Design review: a minibinder against a Mesorhizobium DUF982 domain-containing protein

A methionine on one of the target's helices sits in the middle of this site, with leucines nearby and charged side chains around the rim. The target is a DUF982 domain-containing protein from Mesorhizobium, and the binder is a helical miniprotein of 87 residues. Every structure and binding outcome here is computed, and none has been measured.

Target sequence: MMDNKPFEKPVVVELGHVGKYREIRSTQETAECLMTVWPLNRGPRHRDALDTCLKVLEGYRSTADARRALVEAAKESDVLVPEERLSDGRLPEDKLPEGKLPQGKLH

Starting binder: SRRRRAMRRRVMRFLRRMEAASGTAAIRALVRFFKDMSDREFNAIYDEAEREARREGASLYAAFMLLLKDAFHEYMRRERRRRGIPQ

Structure prediction before any mutation:
Amino acid sequence: MMDNKPFEKPVVVELGHVGKYREIRSTQETAECLMTVWPLNRGPRHRDALDTCLKVLEGYRSTADARRALVEAAKESDVLVPEERLSDGRLPEDKLPEGKLPQGKLH
Amino acid sequence: SRRRRAMRRRVMRFLRRMEAASGTAAIRALVRFFKDMSDREFNAIYDEAEREARREGASLYAAFMLLLKDAFHEYMRRERRRRGIPQ
Repeated sequence: MMDNKPFEKPVVVELGHVGKYREIRSTQETAECLMTVWPLNRGPRHRDALDTCLKVLEGYRSTADARRALVEAAKESDVLVPEERLSDGRLPEDKLPEGKLPQGKLH
Repeated sequence: SRRRRAMRRRVMRFLRRMEAASGTAAIRALVRFFKDMSDREFNAIYDEAEREARREGASLYAAFMLLLKDAFHEYMRRERRRRGIPQ
């Protein structure tokens, strides 16, 4: 059976439009994003993340390895939303006027 | 060749597992794109993946998947233009 256990902690990325967040919770969701919607400005971390996901889904690596690789790819593409901005359960403020950001809602 | 057929089966198995679990329009389109890919196009991607993997000391499988992504993105861009859908 392919190992698609949830990550211990989700990774939040900003994909597409500014303020459009995606919460990635598993190796399969990681692979989907990397294959379909990831920014075209990819690099070695994107390649490493996809390779890791492929190995995890075939049972050769751990879900923790996939999560770590995703974080590195997201940093490389400048789409990672830092955990500290999510500490109170709110999405990071990015360019919304003086209100609170909607929780769990993409723009 | 035996290696090329093995790669084709491995990639198809991976994509179908993603499709079964998520079922998004993007994944379904990718599965269809790869399933319908000609031997010529498959071999072209495979040959380039070998060159990329050798050049970078990287996984052939991952190199293939990245090149597949590029081909799929270009296909989808052409399809949207053909149907008159803004990018």

That methionine is target M35, and at the start it is covered by binder L30 from helix 2 and M65 and K69 from helix 4. Helix 4 also runs past target R42, H46, R47, L50, D51 and L54. From helix 1, binder M18 rests against target A31 and E32, and binder R10 forms a salt bridge with target E58. Each step changes the parent, meaning the best design so far, and is compared with it.

The first step is A58I/L66E, and the predicted outcome is a gain of affinity. In the loop before helix 4, binder A58 only grazes target R47, whereas isoleucine packs against it. On helix 4, L66 lies against target R42, H46 and R47, and the glutamate replacing it makes a hydrogen bond to H46 and a salt bridge with R47. Arginine offers both a hydrocarbon stem and a charged tip, so either change could help. Both are carried forward.

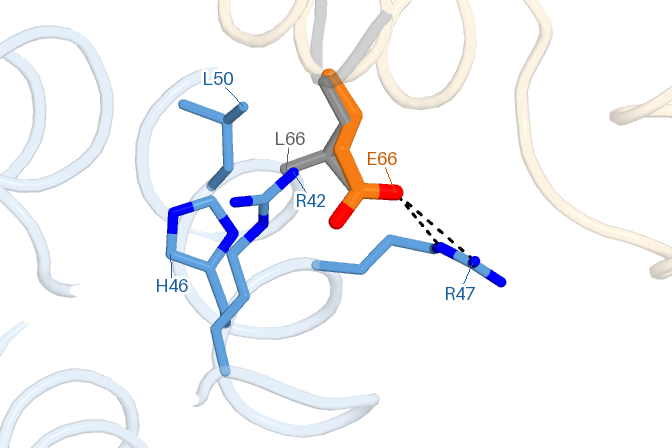
Binder L66E beside target R42, H46, R47 and L50, with the old side chain in gray, the new one in orange and target residues in blue. Here and below, any dashes link polar atoms that lie close in one sampled model; the discussion ignores those that don't recur across predictions.

With F14A/R17A/E66L, the binder is predicted to bind far more strongly than the parent. On helix 1, F14A gives up packing against target A31, L54 and L57. R17A drops a salt bridge with target D3 and a hydrogen bond to the L57 backbone. The restored L66 trades its polar bonds for packing on target R47 and L50. Lost contacts do not explain so large a gain, though smaller side chains may let helix 1 settle better. No single change can be credited, and the parent becomes F14A/R17A/A58I.

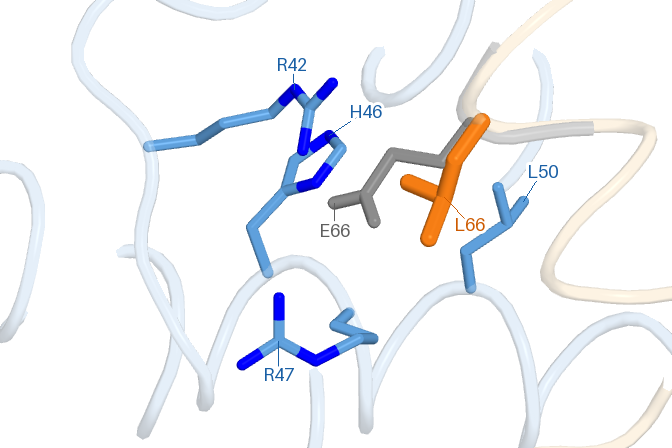
Binder E66L with target R42, H46, R47 and L50.

Carrying E56R, the binder forms a modelled interaction that about matches the parent's. Binder E56, on helix 3, has a salt bridge with target R47. Arginine packs there instead, bringing like charges together, and binder I58 loses its contact with R47. The salt bridge appears dispensable, perhaps because water screens charges at the rim. The parent stays.

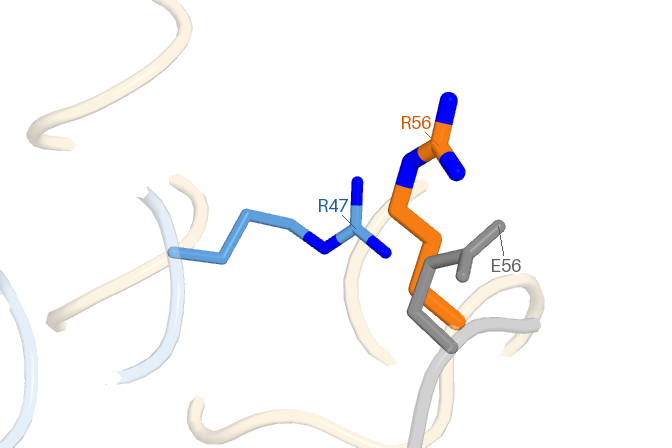
Binder E56R with target R47.

S22N leaves the predicted hold on the target much as it was. Serine on binder helix 1 rests against target E32, while asparagine only brushes target R22, E29 and E32. Elsewhere, binder D70 loses its salt bridge with target R42, and binder H73 its hydrogen bond to the target T36 backbone. These polar contacts seem to count for little, and the change is not kept.

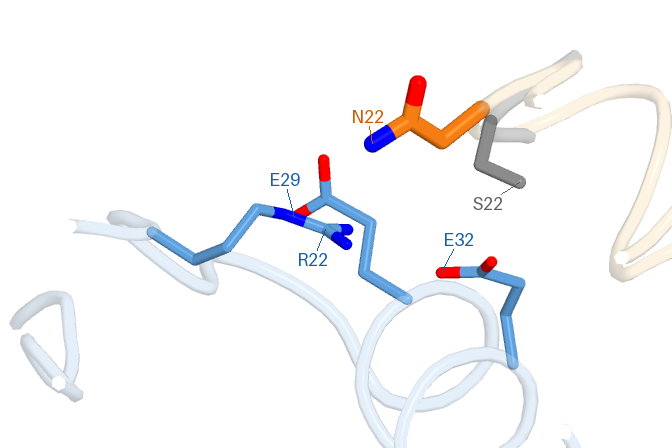
Binder S22N with target R22, E29 and E32.

Setting E56R/M65E against the parent gives the parent a large advantage in predicted binding. Binder M65, on helix 4, normally packs against target M35 and L54. The variant cannot be placed reliably on the target, so it has no new contacts to interpret. Since E56R alone is tolerated, M65E is the likely cause, presumably because burying a carboxylate between nonpolar side chains strips away its water without supplying a partner.

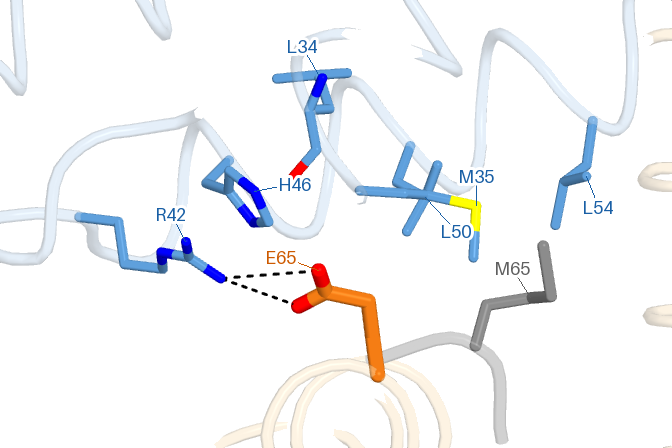
Binder M65E with target L34, M35, R42, H46, L50 and L54.

For I58H/M65Y/L68A, the prediction is a large loss of affinity. In the parent, binder I58 touches target R47, and binder M65 and L68 both meet target M35 from helix 4. Again no trustworthy bound arrangement emerges. A rigid tyrosine may fit poorly where flexible methionine sits, and alanine would cover less of M35, but neither effect can be separated from the loop change. All three are dropped.

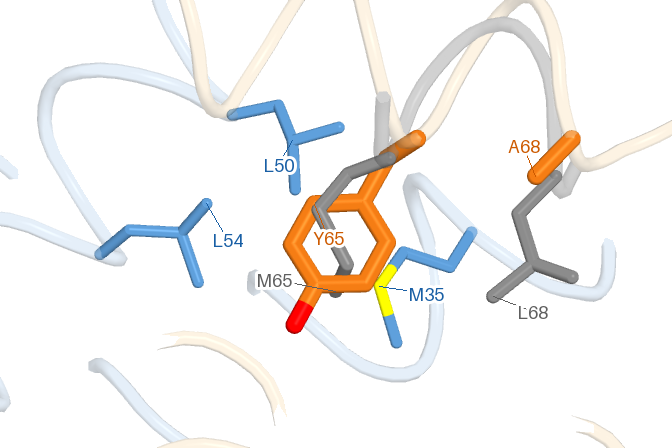
Binder M65Y and L68A with target M35, L50 and L54.

With M18H, the binder is expected to bind far more weakly than the parent. Methionine reaches from helix 1 across target A31, E32 and M35, while histidine leaves all of them and lies against target Q28. Binder S22 also shifts from packing on target E32 to hydrogen bonding with it. As this is a lone change, it suggests that a polar ring is a poor substitute for an aliphatic chain on this patch.

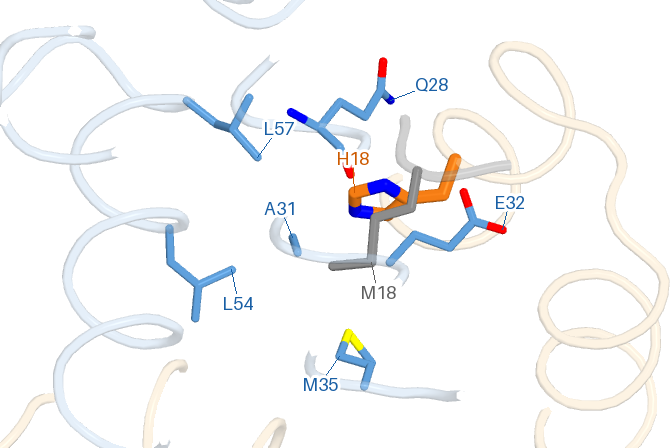
Binder M18H with target Q28, A31, E32, M35, L54 and L57.

A62L makes the predicted hold on the target tighter than the parent's. Alanine on binder helix 4 reaches only target D51, while leucine also packs against target R47 and L50. The larger side chain probably fills spare room and buries more nonpolar surface, outweighing the lost hydrogen bond from binder H73 to the target T36 backbone. A62L joins the parent.

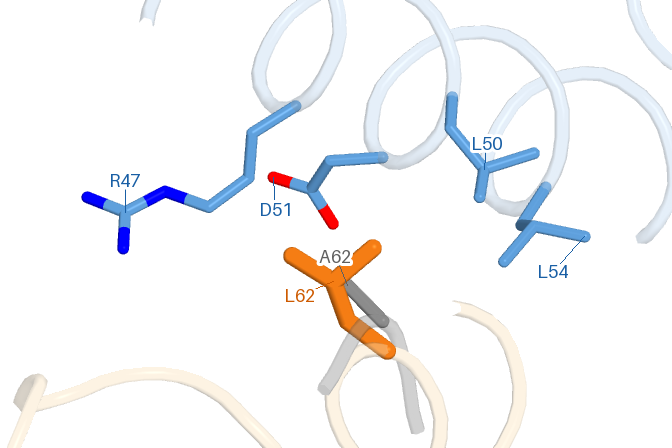
Binder A62L with target R47, L50, D51 and L54.

Carrying A21Q/L66I/K69W, the binder forms a weaker computed interaction than its new parent. Position 21 on helix 1 touches target Q28 either way. On helix 4, isoleucine at 66 keeps target R47 but loses L50. Lysine at 69 lies against target M35 and H46, whereas tryptophan meets M35, L40 and R42 and hydrogen bonds to the L34 backbone. The cost may come from the lost L50 packing or the bulky ring, but neither is isolated. The parent stays.

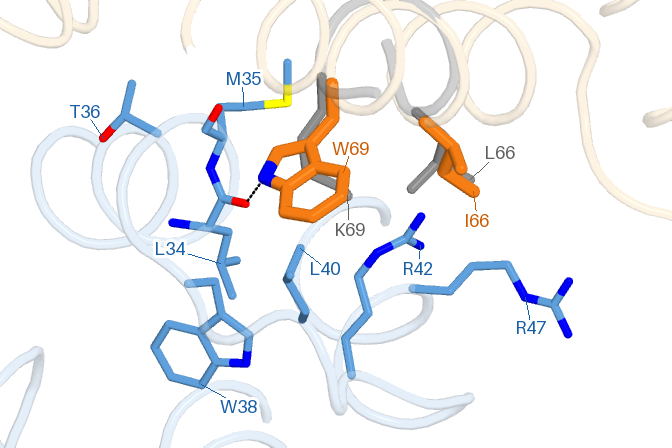
Binder K69W and L66I with target L34, M35, T36, W38, L40, R42 and R47.

T24S/K69R/D70E against the parent is roughly a tie in predicted binding. Serine in the loop after helix 1 preserves threonine's hydrogen bond to target E32. Arginine at 69 adds hydrogen bonds to the backbone of target L34, W38 and P39. Glutamate at 70 reaches target R42 for a salt bridge, where the shorter aspartate has no steady contact. These new bonds may only repay the cost of displacing water, and the changes are not kept.

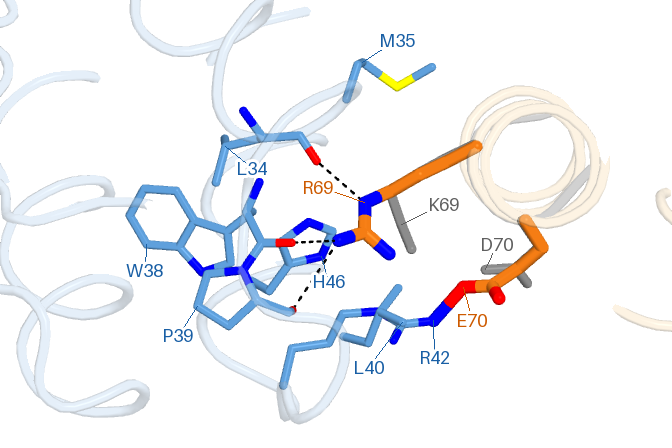
Binder K69R and D70E with target L34, M35, W38, P39, L40, R42 and H46.

For K69R alone, the predicted outcome is essentially no change in affinity. Arginine retains lysine's packing on target M35 and H46, and hydrogen bonds to H46 and the backbone of L34, W38 and P39. Its guanidinium group is well suited to backbone carbonyls, yet the richer network brings no evident benefit, so lysine remains.

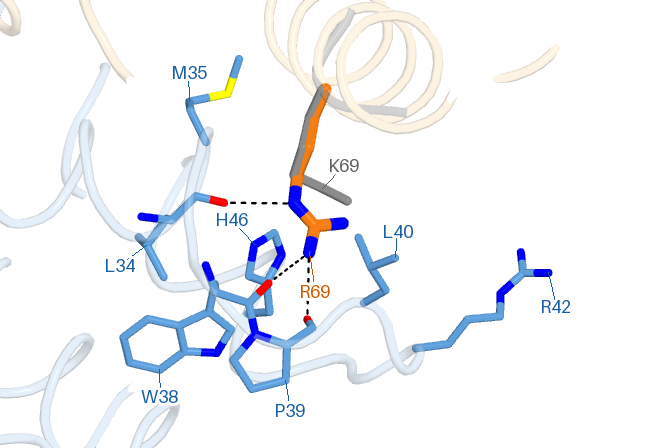
Binder K69R with target L34, M35, W38, P39, L40, R42 and H46.

With M18L/K69R, the binder is modelled to bind about as strongly as the parent. Leucine at 18 keeps target A31 and E32 and exchanges M35 for Q28, while arginine repeats its hydrogen bonds. Because K69R alone is neutral, leucine looks like a fair replacement. Both leucine and histidine lose target M35, so the histidine penalty more likely reflects its polarity or its departure from A31 and E32. The parent is unchanged.

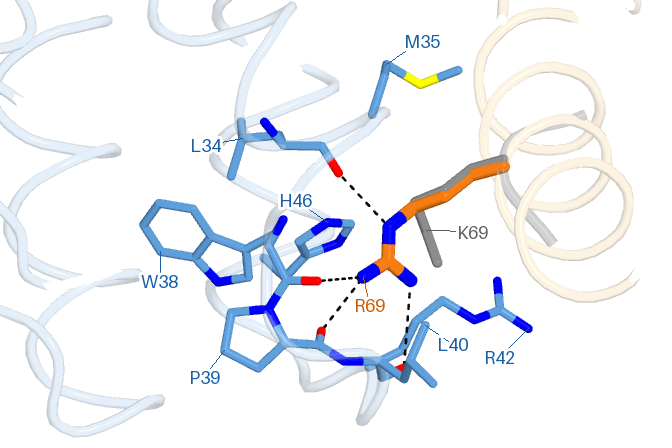
Binder K69R among target L34, M35, W38, P39, L40, R42 and H46.

Carrying E41Q, the binder has a predicted interaction on a par with the parent's. Neither side chain at this helix 3 position makes lasting contact with the target, which fits the lack of effect. Binder H73 regains its hydrogen bond to the target T36 backbone, to no clear advantage, and the change is set aside.

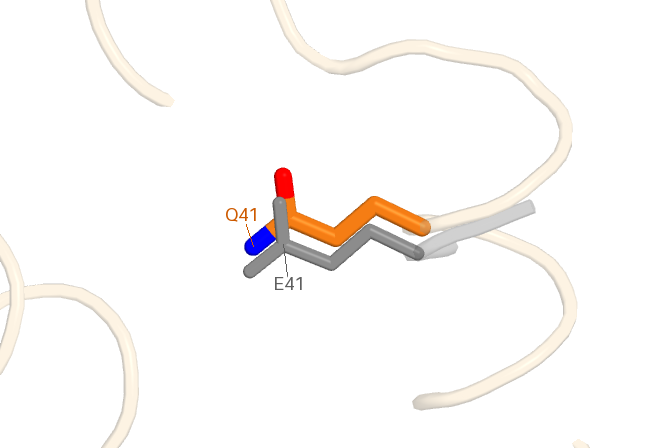
Binder E41Q, with no target residue near enough to be drawn.

K69G leaves the computed hold on the target about where it was. Glycine gives up lysine's packing on target H46 and scarcely reaches M35, but it also removes a positive charge near target R42. Binder L15 meanwhile comes against target M35. These effects may cancel, or the lysine may contribute little in the first place. The parent keeps K69.

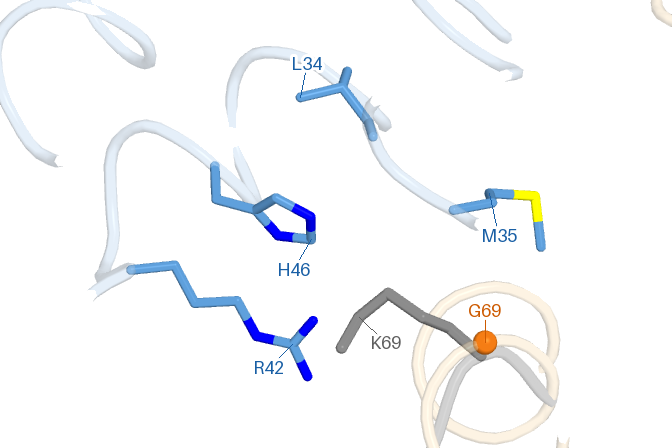
Binder K69G with target L34, M35, R42 and H46.

Between T24S/L66E/K69R and the parent, predicted binding is close to even. Serine at 24 keeps the hydrogen bond to target E32, and arginine at 69 bonds to target H46 while sitting near the like charge of R42. Glutamate at 66 trades packing on target L50 for a salt bridge with R47, which also pairs with binder E52. Glutamate and leucine thus seem comparable at 66, hinting that the gains in the first two steps come from the accompanying changes. Nothing is carried forward.

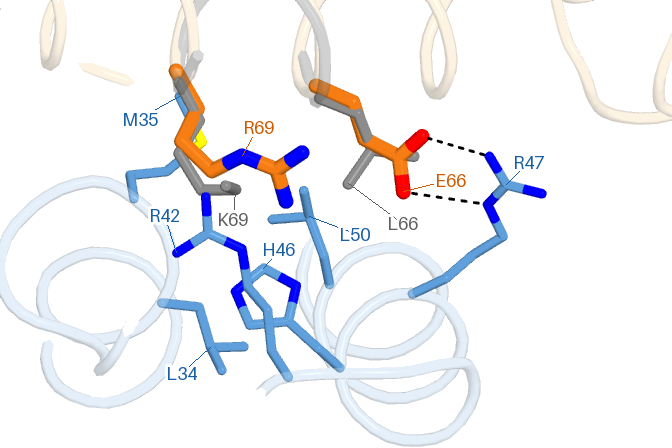
Binder K69R and L66E with target L34, M35, R42, H46, R47 and L50.

For R10K/I27A, affinity is predicted to stay about the same. On helix 1, lysine touches target E58 without arginine's salt bridge, and on helix 2, alanine still reaches target E32 as isoleucine does. Binder Y61 gains contact with target E58, while binder I58 loses target R47. Neither the salt bridge nor the bulk at 27 appears essential, and the parent stands.

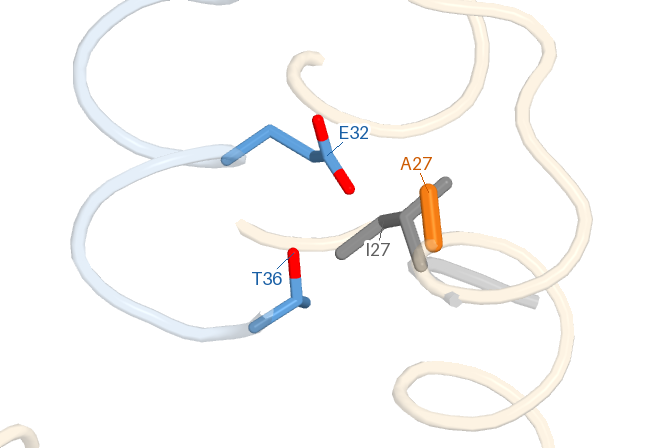
Binder I27A with target E32 and T36.

With A14Y/L62K, the binder is predicted to bind far more weakly than the parent. Alanine at 14 hardly reaches target L54, while tyrosine packs against target L57 and E58 and hydrogen bonds to E58. Lysine at 62 keeps only target D51, losing R47 and L50, and binder E56 and I58 also let go of R47. A positive charge may unsettle that arginine, and a ring at 14 may hold helix 1 out of position, but their shares are unknown. Neither change is kept.

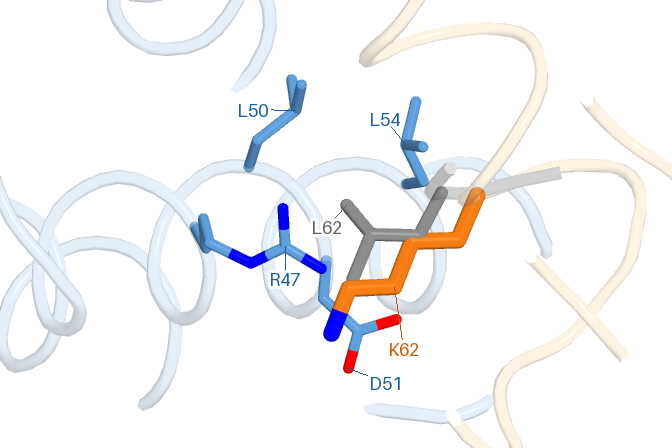
Binder L62K with target R47, L50, D51 and L54.

The best design of the series is F14A/R17A/A58I/A62L. It ranks far above the start in predicted binding, and its interface is modelled with confidence.

Final binder: SRRRRAMRRRVMRALRAMEAASGTAAIRALVRFFKDMSDREFNAIYDEAEREARREGISLYLAFMLLLKDAFHEYMRRERRRRGIPQ

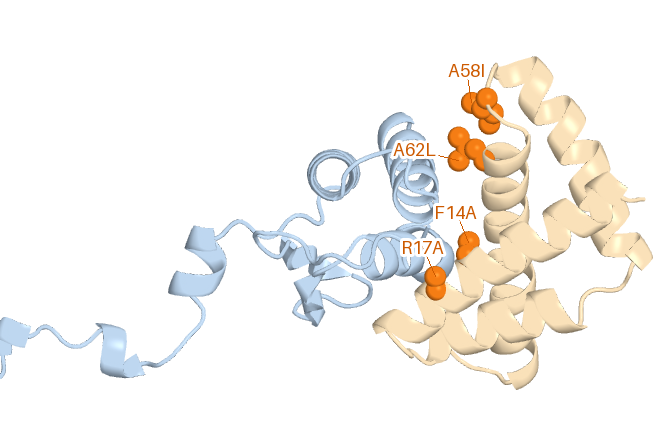
The whole final complex, with the target in pale blue, the binder in pale orange and side chains that differ from the start as orange spheres.

The predictions favor a binder that covers target A31, M35, L50 and L54 with nonpolar, non-aromatic side chains. That means methionine or leucine at binder position 18, methionine at 65, and leucine at 62, the only improvement shown by a lone change. Isoleucine at 58, beside target R47, and alanines at 14 and 17 also belong to the favored design, though each is supported only in combination. Position 66 accepts either leucine or glutamate.

Around the rim, the predictions are permissive. Binder 69 tolerates lysine, arginine or glycine, the substitutions tried at 10, 22, 24, 27, 56 and 70 make little difference, and extra hydrogen bonds or salt bridges there bring no clear computed gain. The clearest things to avoid are histidine at 18 and a negative charge at 65. With less certainty, since they come alongside other changes, the predictions also disfavor lysine at 62, aromatic rings at 14, 65 or 69, isoleucine at 66 and alanine at 68.